Scientist: What kind of surface does this minibinder cover? The target is a YlxR domain-containing protein from the Terrabacteria group.

Target: MKKVPLRMCVVTRNREEKRNLLRIVKTPTGEIQVDTTGKLNGKGAYITKSKEVLEIAKKNKALDRALELEIPESIYEEIEKYI

Starting binder, 77 residues: SARMKFIKAMYKLMKAKGVNFDMLDESEAWKYAKELLDNYADYYGFSKSQIKSFYNNFNEIFDEFMIYAEEMMALEQ

Computed backbone of the complex, before any changes:
């Protein structure tokens, strides 16, 4: 049985294929970046590529808790480009 | 390999802390990896260059870790 790599969306807490998720990274210098490659260094958190999930993340601060800092609005705007 | 040794050490640490692997996201796994490397790297014999490599490749290592953890849970549970 083949194993497909999954990650958990920090908003829904569901495991999904990585292609359906967007990775948000806190780099070692403390910067937040949207990572479309999976190769950026740092602490990563995933969210489903969904406008509904993004709106929930803004309201309940799921990314802020996962990455342990306040997520700038510019990052949410960047995420919208890939949804 | 050093990567596999790191993966096994992460599993041992997380299991001892009672981690629910079914609910583990990458940001949580990163915190345990950092704890392991901050406190036990000398015990496991990890060099500074190996530690840097573990952080630089953590996304891939977490994929491998979850495969390992699922296999071990099947054998131990």
């Amino acid at each position: 049985m083949k194993k497909v790599p999954l990650r958990m969306c920090v908003v829904t807490r569901n495991r999904e294929e990585k292609r359906n998720l967007l990775r948000i990274v806190k780099t070692p210098t403390g910067e937040i970046q949207v990572d479309t490659t999976g190769k950026l260094n740092g602490k990563g958190a995933y969210i489903t590529k969904s406008k509904e999930v993004l709106e929930i993340a803004k309201k309940n601060k799921a990314l802020d808790r996962a990455l342990e800092l306040e997520i700038p609005e510019s990052i949410y705007e960047e995420i919208e480009k890939y949804i | 390999s050093a990567r596999m040794k790191f993966i096994k050490a992460m599993y041992k640490l997380m299991k001892a802390k009672g981690v629910n692997f079914d609910m583990l996201d990458e940001s949580e796994a990163w915190k345990y990896a950092k704890e392991l490397l901050d406190n036990y790297a000398d015990y496991y014999g990890f060099s500074k260059s190996q530690i840097k490599s573990f952080y630089n490749n953590f996304n891939e290592i977490f994929d491998e870790f979850m495969i390992y953890a699922e296999e071990m849970m099947a054998l131990e549970q």

Colleague: It covers a patch made mostly of strands and loops, rich in positively charged arginine and lysine. The binder meets it with a loop and its second and third helices. Every structure and effect we discuss is computed, and none comes from a binding measurement.

Scientist: What happens on changing the binder's glutamate 28 to aspartate and asparagine 59 to phenylalanine?

Colleague: Glu28, in helix 2, forms a salt bridge with target Arg13. Asn59, in helix 3, hydrogen-bonds to target Arg7, Tyr46 and the Gly38 backbone. Predicted affinity falls relative to the start, and no reliable binding pose emerges. Phenylalanine may fit that polar site poorly, but either substitution could be responsible.

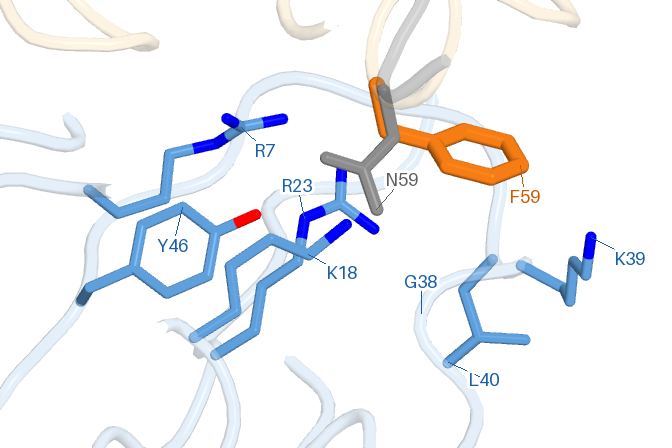
Asparagine 59 to phenylalanine, with the old side chain gray, the new one orange, and target residues including Arg7, Gly38 and Tyr46 blue. Dashes in these pictures mark polar contacts in a single prediction; some don't hold up in repeat predictions, and the text doesn't count them.

Scientist: And glutamate 26 to aspartate with aspartate 63 to isoleucine?

Colleague: Glu26, in helix 2, pairs with target Arg23, rests against Gly44 and Tyr46, and hydrogen-bonds to that tyrosine. Asp63, in helix 3, bridges target Arg7 and Lys18. The calculation strongly disfavors this variant and cannot place it with confidence. Isoleucine cannot form salt bridges, a plausible cost, though the shorter acid may also contribute.

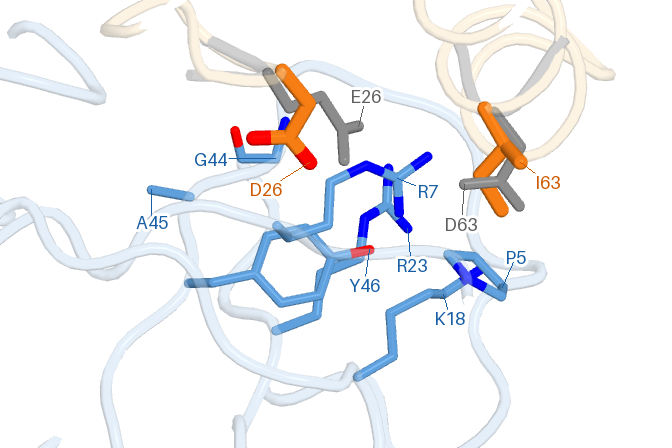
Glutamate 26 to aspartate and aspartate 63 to isoleucine, overlaid on the earlier pose near target Arg7, Lys18 and Arg23.

Scientist: What about asparagine 56 to glutamine?

Colleague: Asn56, in helix 3, lies against target Asn41 and hydrogen-bonds to it. Predicted affinity is about unchanged, so the start remains the running best. The longer amide only grazes Asn41, suggesting that this hydrogen bond is dispensable.

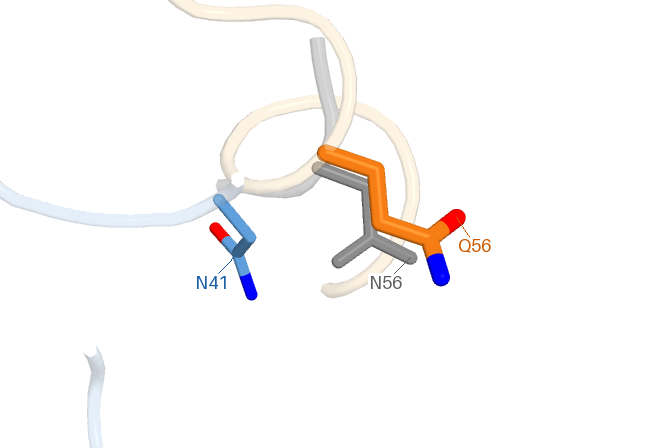
Asparagine 56 to glutamine, beside target Asn41.

Scientist: In the binder's loop, how does methionine 23 to lysine fare?

Colleague: Met23 leans on target Met8, and its backbone hydrogen-bonds to target Arg13. The predicted effect is roughly neutral, and methionine stays. Lysine keeps the backbone bond but loses the packing, while binder Glu26 loses its bond to target Tyr46. The backbone may matter more here than the side chain.

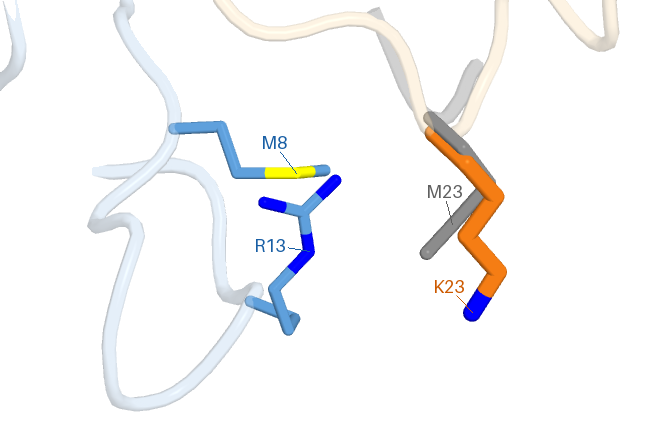
Methionine 23 to lysine, with target Met8 and Arg13.

Scientist: What does asparagine 59 to alanine do?

Colleague: It removes the amide from among target Arg7, Gly38 and Tyr46. The calculation has no real preference, so the running best stands. Ala59 only brushes target Arg7, Arg23 and Gly38. Binder Glu26 gains a bond to the target's Gly44 backbone and binder Asp63 settles against Arg7, while binder Asn56 loses its bond to Asn41. Those gains may offset the losses.

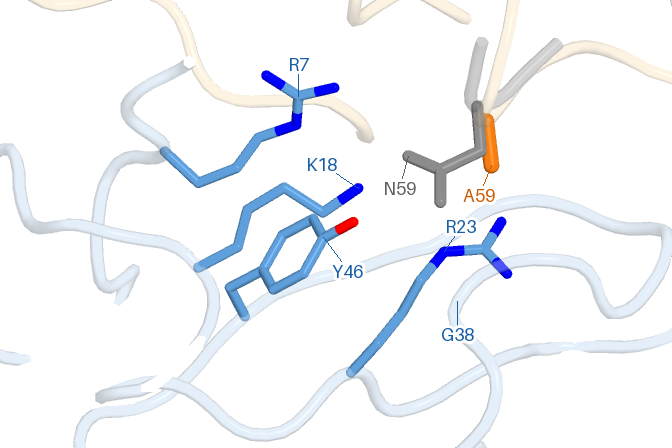
Asparagine 59 to alanine, among target Arg7, Arg23, Gly38 and Tyr46.

Scientist: And glutamate 26 to serine?

Colleague: Glu26 holds the salt bridge to target Arg23 and touches Gly44 and Tyr46. Predicted affinity rises, making this the running best. Ser26 still contacts Tyr46 and hydrogen-bonds to target Arg7, although binder Glu28 loses its salt bridge to Arg13. A small polar residue probably fits this spot more easily than a long acid.

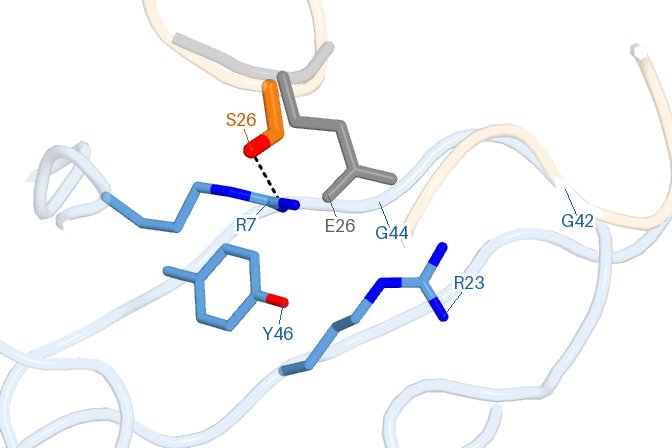
Glutamate 26 to serine, near target Arg7, Arg23, Gly44 and Tyr46.

Scientist: With Ser26 carried forward, what about glutamate 28 to alanine?

Colleague: Glu28 now makes only glancing contact with target Arg13. Predicted affinity decreases sharply. Alanine has no persistent target partner, but so little lost contact does not explain the drop. Perhaps the negative charge helps at a distance against this positive surface.

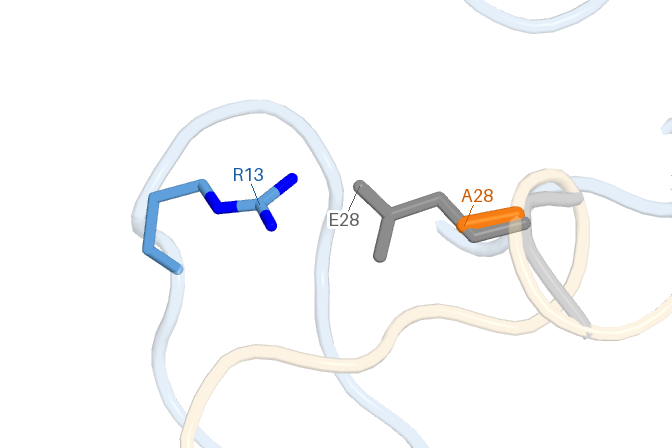
Glutamate 28 to alanine, with target Arg13.

Scientist: How about leucine 24 to alanine together with asparagine 56 to threonine?

Colleague: Leu24, in the loop, just reaches target Met8, and Asn56 sits against target Asn41 with a hydrogen bond. The variant is far inferior by the score and has no dependable pose. Leucine may support the loop, and branched threonine often suits helices poorly, but their effects cannot be separated.

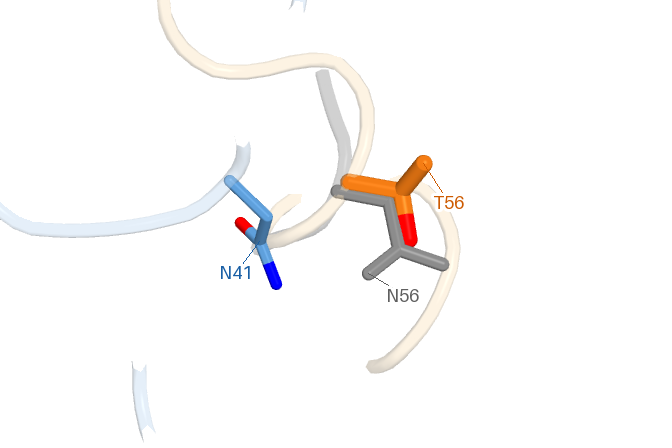
Asparagine 56 to threonine, beside target Asn41.

Scientist: What follows from lysine 31 to glutamine and asparagine 59 to aspartate?

Colleague: Lys31, in helix 2, has no lasting target contact. Asn59 now hydrogen-bonds to target Arg7, Arg23, Tyr46 and the Gly38 backbone. Predicted affinity increases, and both substitutions enter the running best. Asp59 forms salt bridges with target Arg7, Lys18 and Arg23 and still bonds to Tyr46, while Gln31 hydrogen-bonds to target Lys43. Binder Ser26 switches its bond from Arg7 to the target's Gly44 backbone, and binder Trp30 gains one to the Gly42 backbone. Both substitutions make the binder more negative, which probably suits this surface, though neither can take sole credit.

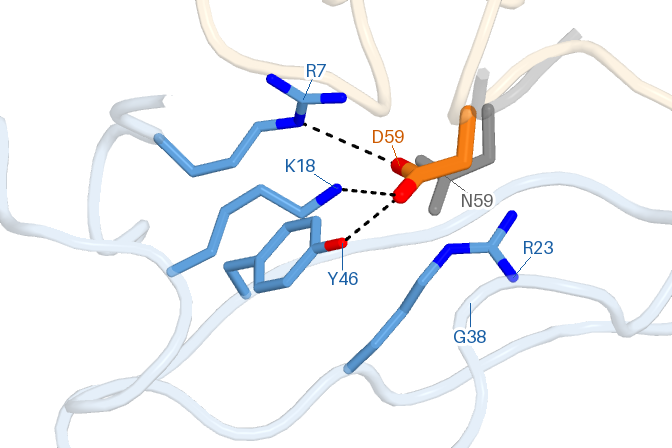
Asparagine 59 to aspartate, among target Arg7, Lys18, Arg23 and Tyr46.

Scientist: From there, what does aspartate 59 to leucine do?

Colleague: Asp59 sits between those basic target residues and Tyr46. The predicted effect is strongly negative, with no trustworthy pose. Leucine presumably pushes nonpolar bulk among positive charges while leaving them without a partner.

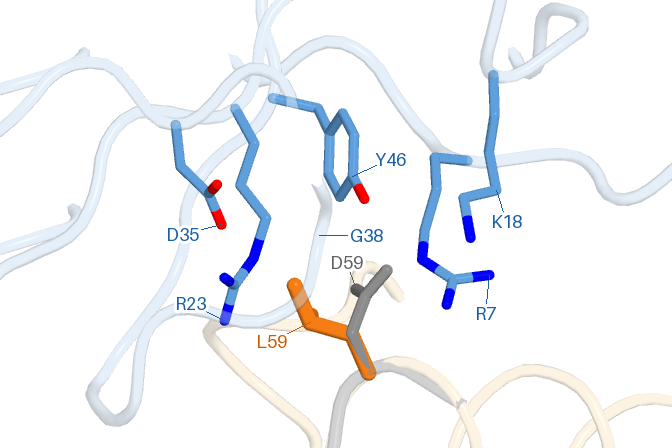
Aspartate 59 to leucine, overlaid on the earlier pose near target Arg7, Lys18 and Arg23.

Scientist: And tyrosine 55 to phenylalanine?

Colleague: Tyr55, in helix 3, lightly contacts target Asn41. The substitution is disfavored by the calculation. Phenylalanine makes the same light contact, and binder Glu70 gains a salt bridge with target Lys3, so the contacts do not explain the result. The missing hydroxyl might matter within the binder.

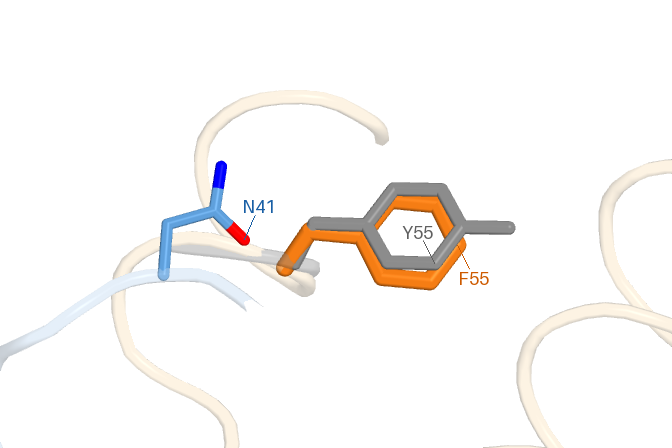
Tyrosine 55 to phenylalanine, near target Asn41.

Scientist: What about methionine 66 to glutamine?

Colleague: Met66, farther along helix 3, skims target Arg15. Predicted affinity holds about level, and the substitution is not kept. Glutamine hydrogen-bonds to target Arg7 and the Leu6 backbone. Binder Glu70 pairs with Lys3, while binder Asp25 loses contact with target Val10. The new bonds may only repay the cost of taking polar groups out of water.

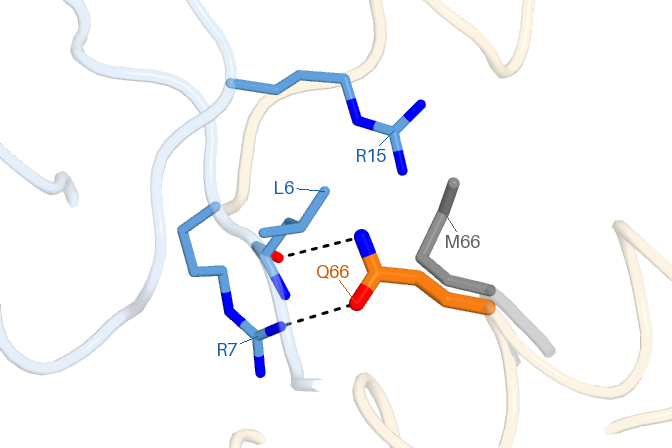
Methionine 66 to glutamine, with target Leu6, Arg7 and Arg15.

Scientist: How does serine 26 to asparagine compare?

Colleague: Ser26 bonds to the target's Gly44 backbone and rests on Tyr46. Predicted affinity falls steeply. Asparagine keeps the Tyr46 contact but loses the backbone bond. The binder's Asp25, Asp59 and Asp63 also lose, respectively, packing with Val10, packing with Tyr46 and the salt bridge to Lys18. The larger side chain seems to unsettle the surrounding interface.

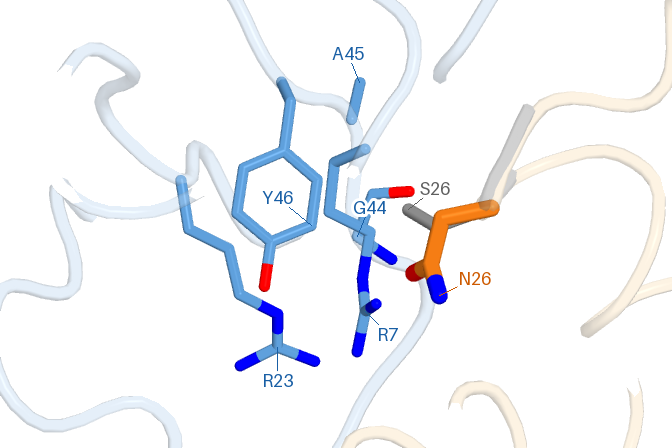
Serine 26 to asparagine, near target Arg23, Gly44 and Tyr46.

Scientist: And methionine 23 to leucine with phenylalanine 62 to tyrosine?

Colleague: Met23 contacts target Met8 and Arg13, while Phe62, in helix 3, lies against target Arg7. The pair is heavily disfavored by the calculation. Leu23 keeps only the backbone bond to Arg13. Tyr62 stays against Arg7 and hydrogen-bonds to target Arg15, as does the binder's loop backbone. However, binder Trp30 loses its bond to Gly42, and binder Asp25 and Asp59 lose packing with Val10 and Arg23. The losses may outweigh the gains, with either substitution to blame.

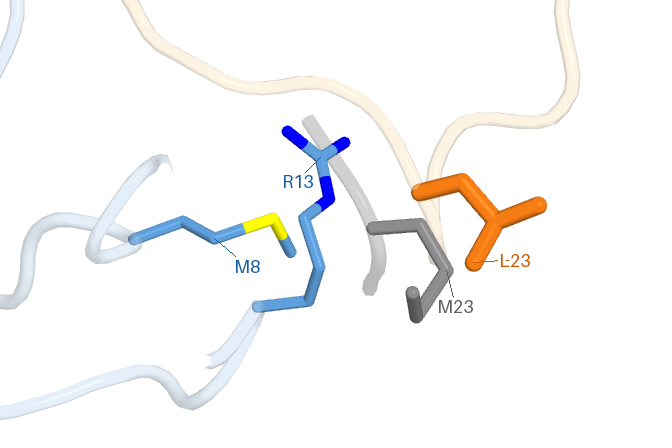
Methionine 23 to leucine, with target Met8 and Arg13.

Scientist: What happens with glutamate 28 to tryptophan?

Colleague: Glu28 still only grazes target Arg13. There is a large decrease in predicted affinity. Tryptophan finds no stable partner, the binder's loop loses packing with target Met8 and Val10, and binder Gln31 loses its bond to Lys43. Since alanine also fares badly here, lost charge is a likelier common cause than size.

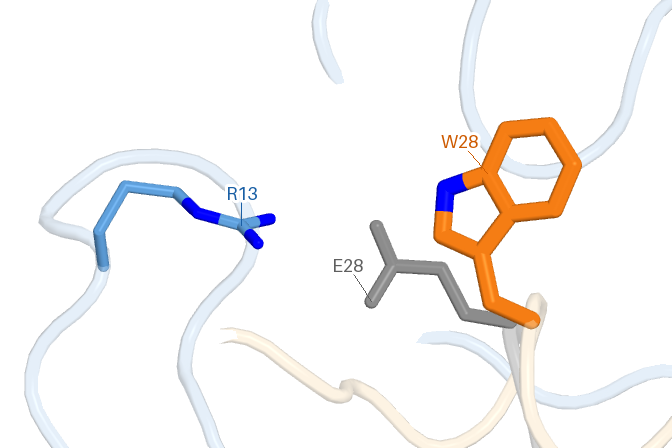
Glutamate 28 to tryptophan, with target Arg13.

Scientist: And tryptophan 30 to tyrosine?

Colleague: Trp30, in helix 2, covers target Gly42 and Lys43 and hydrogen-bonds to the Gly42 backbone. By the score, this variant is far inferior, and its placement is uncertain. Tyrosine probably cannot reproduce the indole's combination of a broad face and a well-placed hydrogen-bond donor.

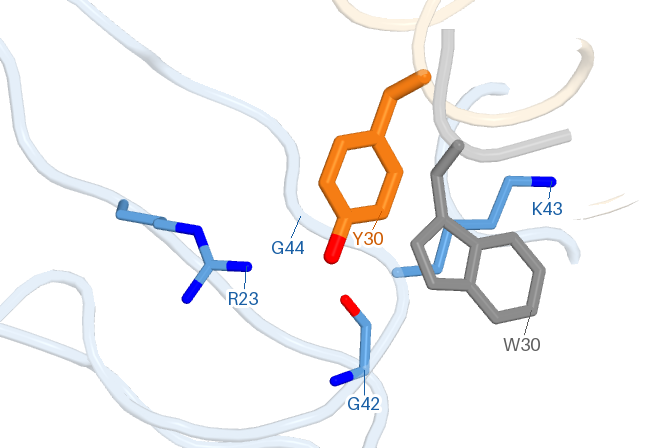
Tryptophan 30 to tyrosine, overlaid on the earlier pose near target Gly42 and Lys43.

Scientist: What about glutamine 31 to lysine with aspartate 59 to serine?

Colleague: Gln31 bonds to target Lys43, and Asp59 bridges target Arg7, Lys18 and Arg23. Predicted affinity falls a long way, and no convincing pose appears. Removing an acid and restoring a lysine probably both work against a positive surface, though their shares are unknown.

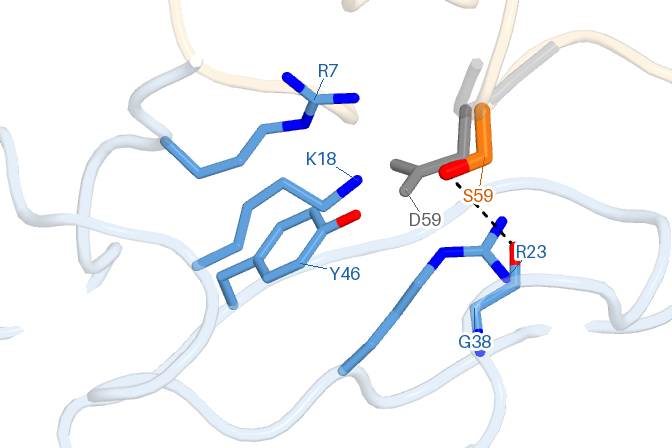
Aspartate 59 to serine, among target Arg7, Lys18 and Arg23.

Scientist: How does phenylalanine 62 to leucine fare?

Colleague: The Phe62 ring rests against target Arg7. The variant is superior by the score and becomes the running best. Leucine keeps that contact, the backbones of binder Phe21 and Asp22 gain hydrogen bonds to target Arg15, and binder Glu70 pairs with Lys3. A smaller side chain may let the surfaces settle together. Still, similar Arg15 and Lys3 contacts appear in disfavored variants, so they cannot be the whole explanation.

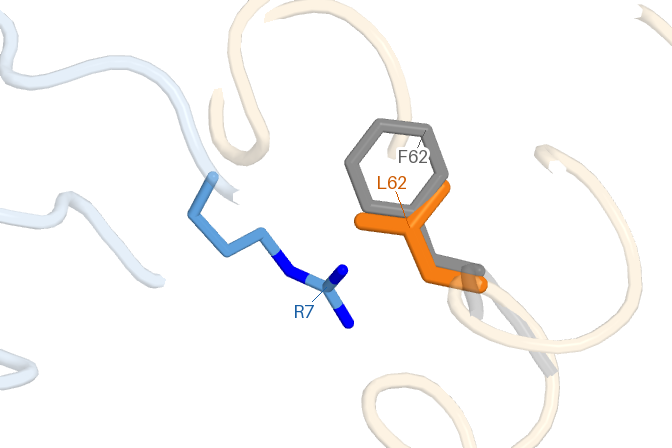
Phenylalanine 62 to leucine, beside target Arg7.

Scientist: With Leu62 in place, what does serine 26 to glutamate do?

Colleague: Ser26 still touches target Tyr46 and bonds to the Gly44 backbone. The predicted effect is large and negative. Glutamate regains its salt bridge with target Arg23 and contacts Gly44, but binder Asp59 loses its hold on Arg23, and binder Trp30 its bond to Gly42. The two acids appear to compete for one arginine, at a spot that already seems to prefer a small residue.

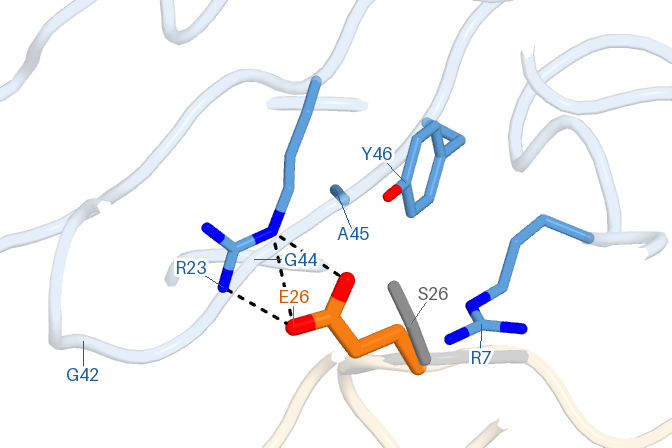
Serine 26 to glutamate, near target Arg23, Gly42, Gly44 and Tyr46.

Scientist: Which design is best overall?

Colleague: The one combining glutamate 26 to serine, lysine 31 to glutamine, asparagine 59 to aspartate and phenylalanine 62 to leucine. Its predicted affinity is far above that of the start, and its interface is modelled with confidence.

Final binder: SARMKFIKAMYKLMKAKGVNFDMLDSSEAWQYAKELLDNYADYYGFSKSQIKSFYNNFDEILDEFMIYAEEMMALEQ

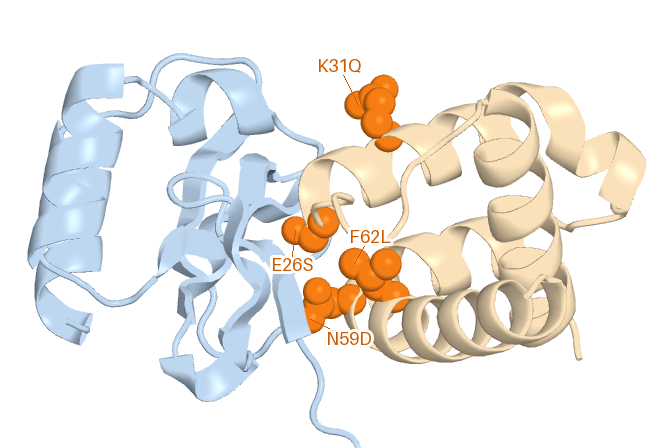
The final complex, with the target pale blue, the binder pale orange and the side chains that differ from the start as orange spheres.

Scientist: So what does this target want from a binder?

Colleague: The predictions favor acids at binder positions 59 and 63, facing the target's cluster of Arg7, Lys18 and Arg23. Along target Gly42 to Tyr46, they favor a small serine at binder position 26 and tryptophan at 30, with glutamine at 31 supported only alongside Asp59. At 62, leucine is preferred to phenylalanine against Arg7. Binder Glu28 and Tyr55 are worth keeping despite their faint contacts.

The model also has the binder's loop backbone bonding to target Arg13 and Arg15, binder Asp25 pairing with Arg13, and binder Ser27 joining Gly44 backbone to backbone, though no variant tests Asp25 or Ser27.

The predictions argue against bulky nonpolar residues at 59, larger side chains at 26, and giving up the acids at 28 or 59 in the final design. Extra hydrogen bonds alone promise little, and an added acid can lower predicted affinity when its partner is already taken.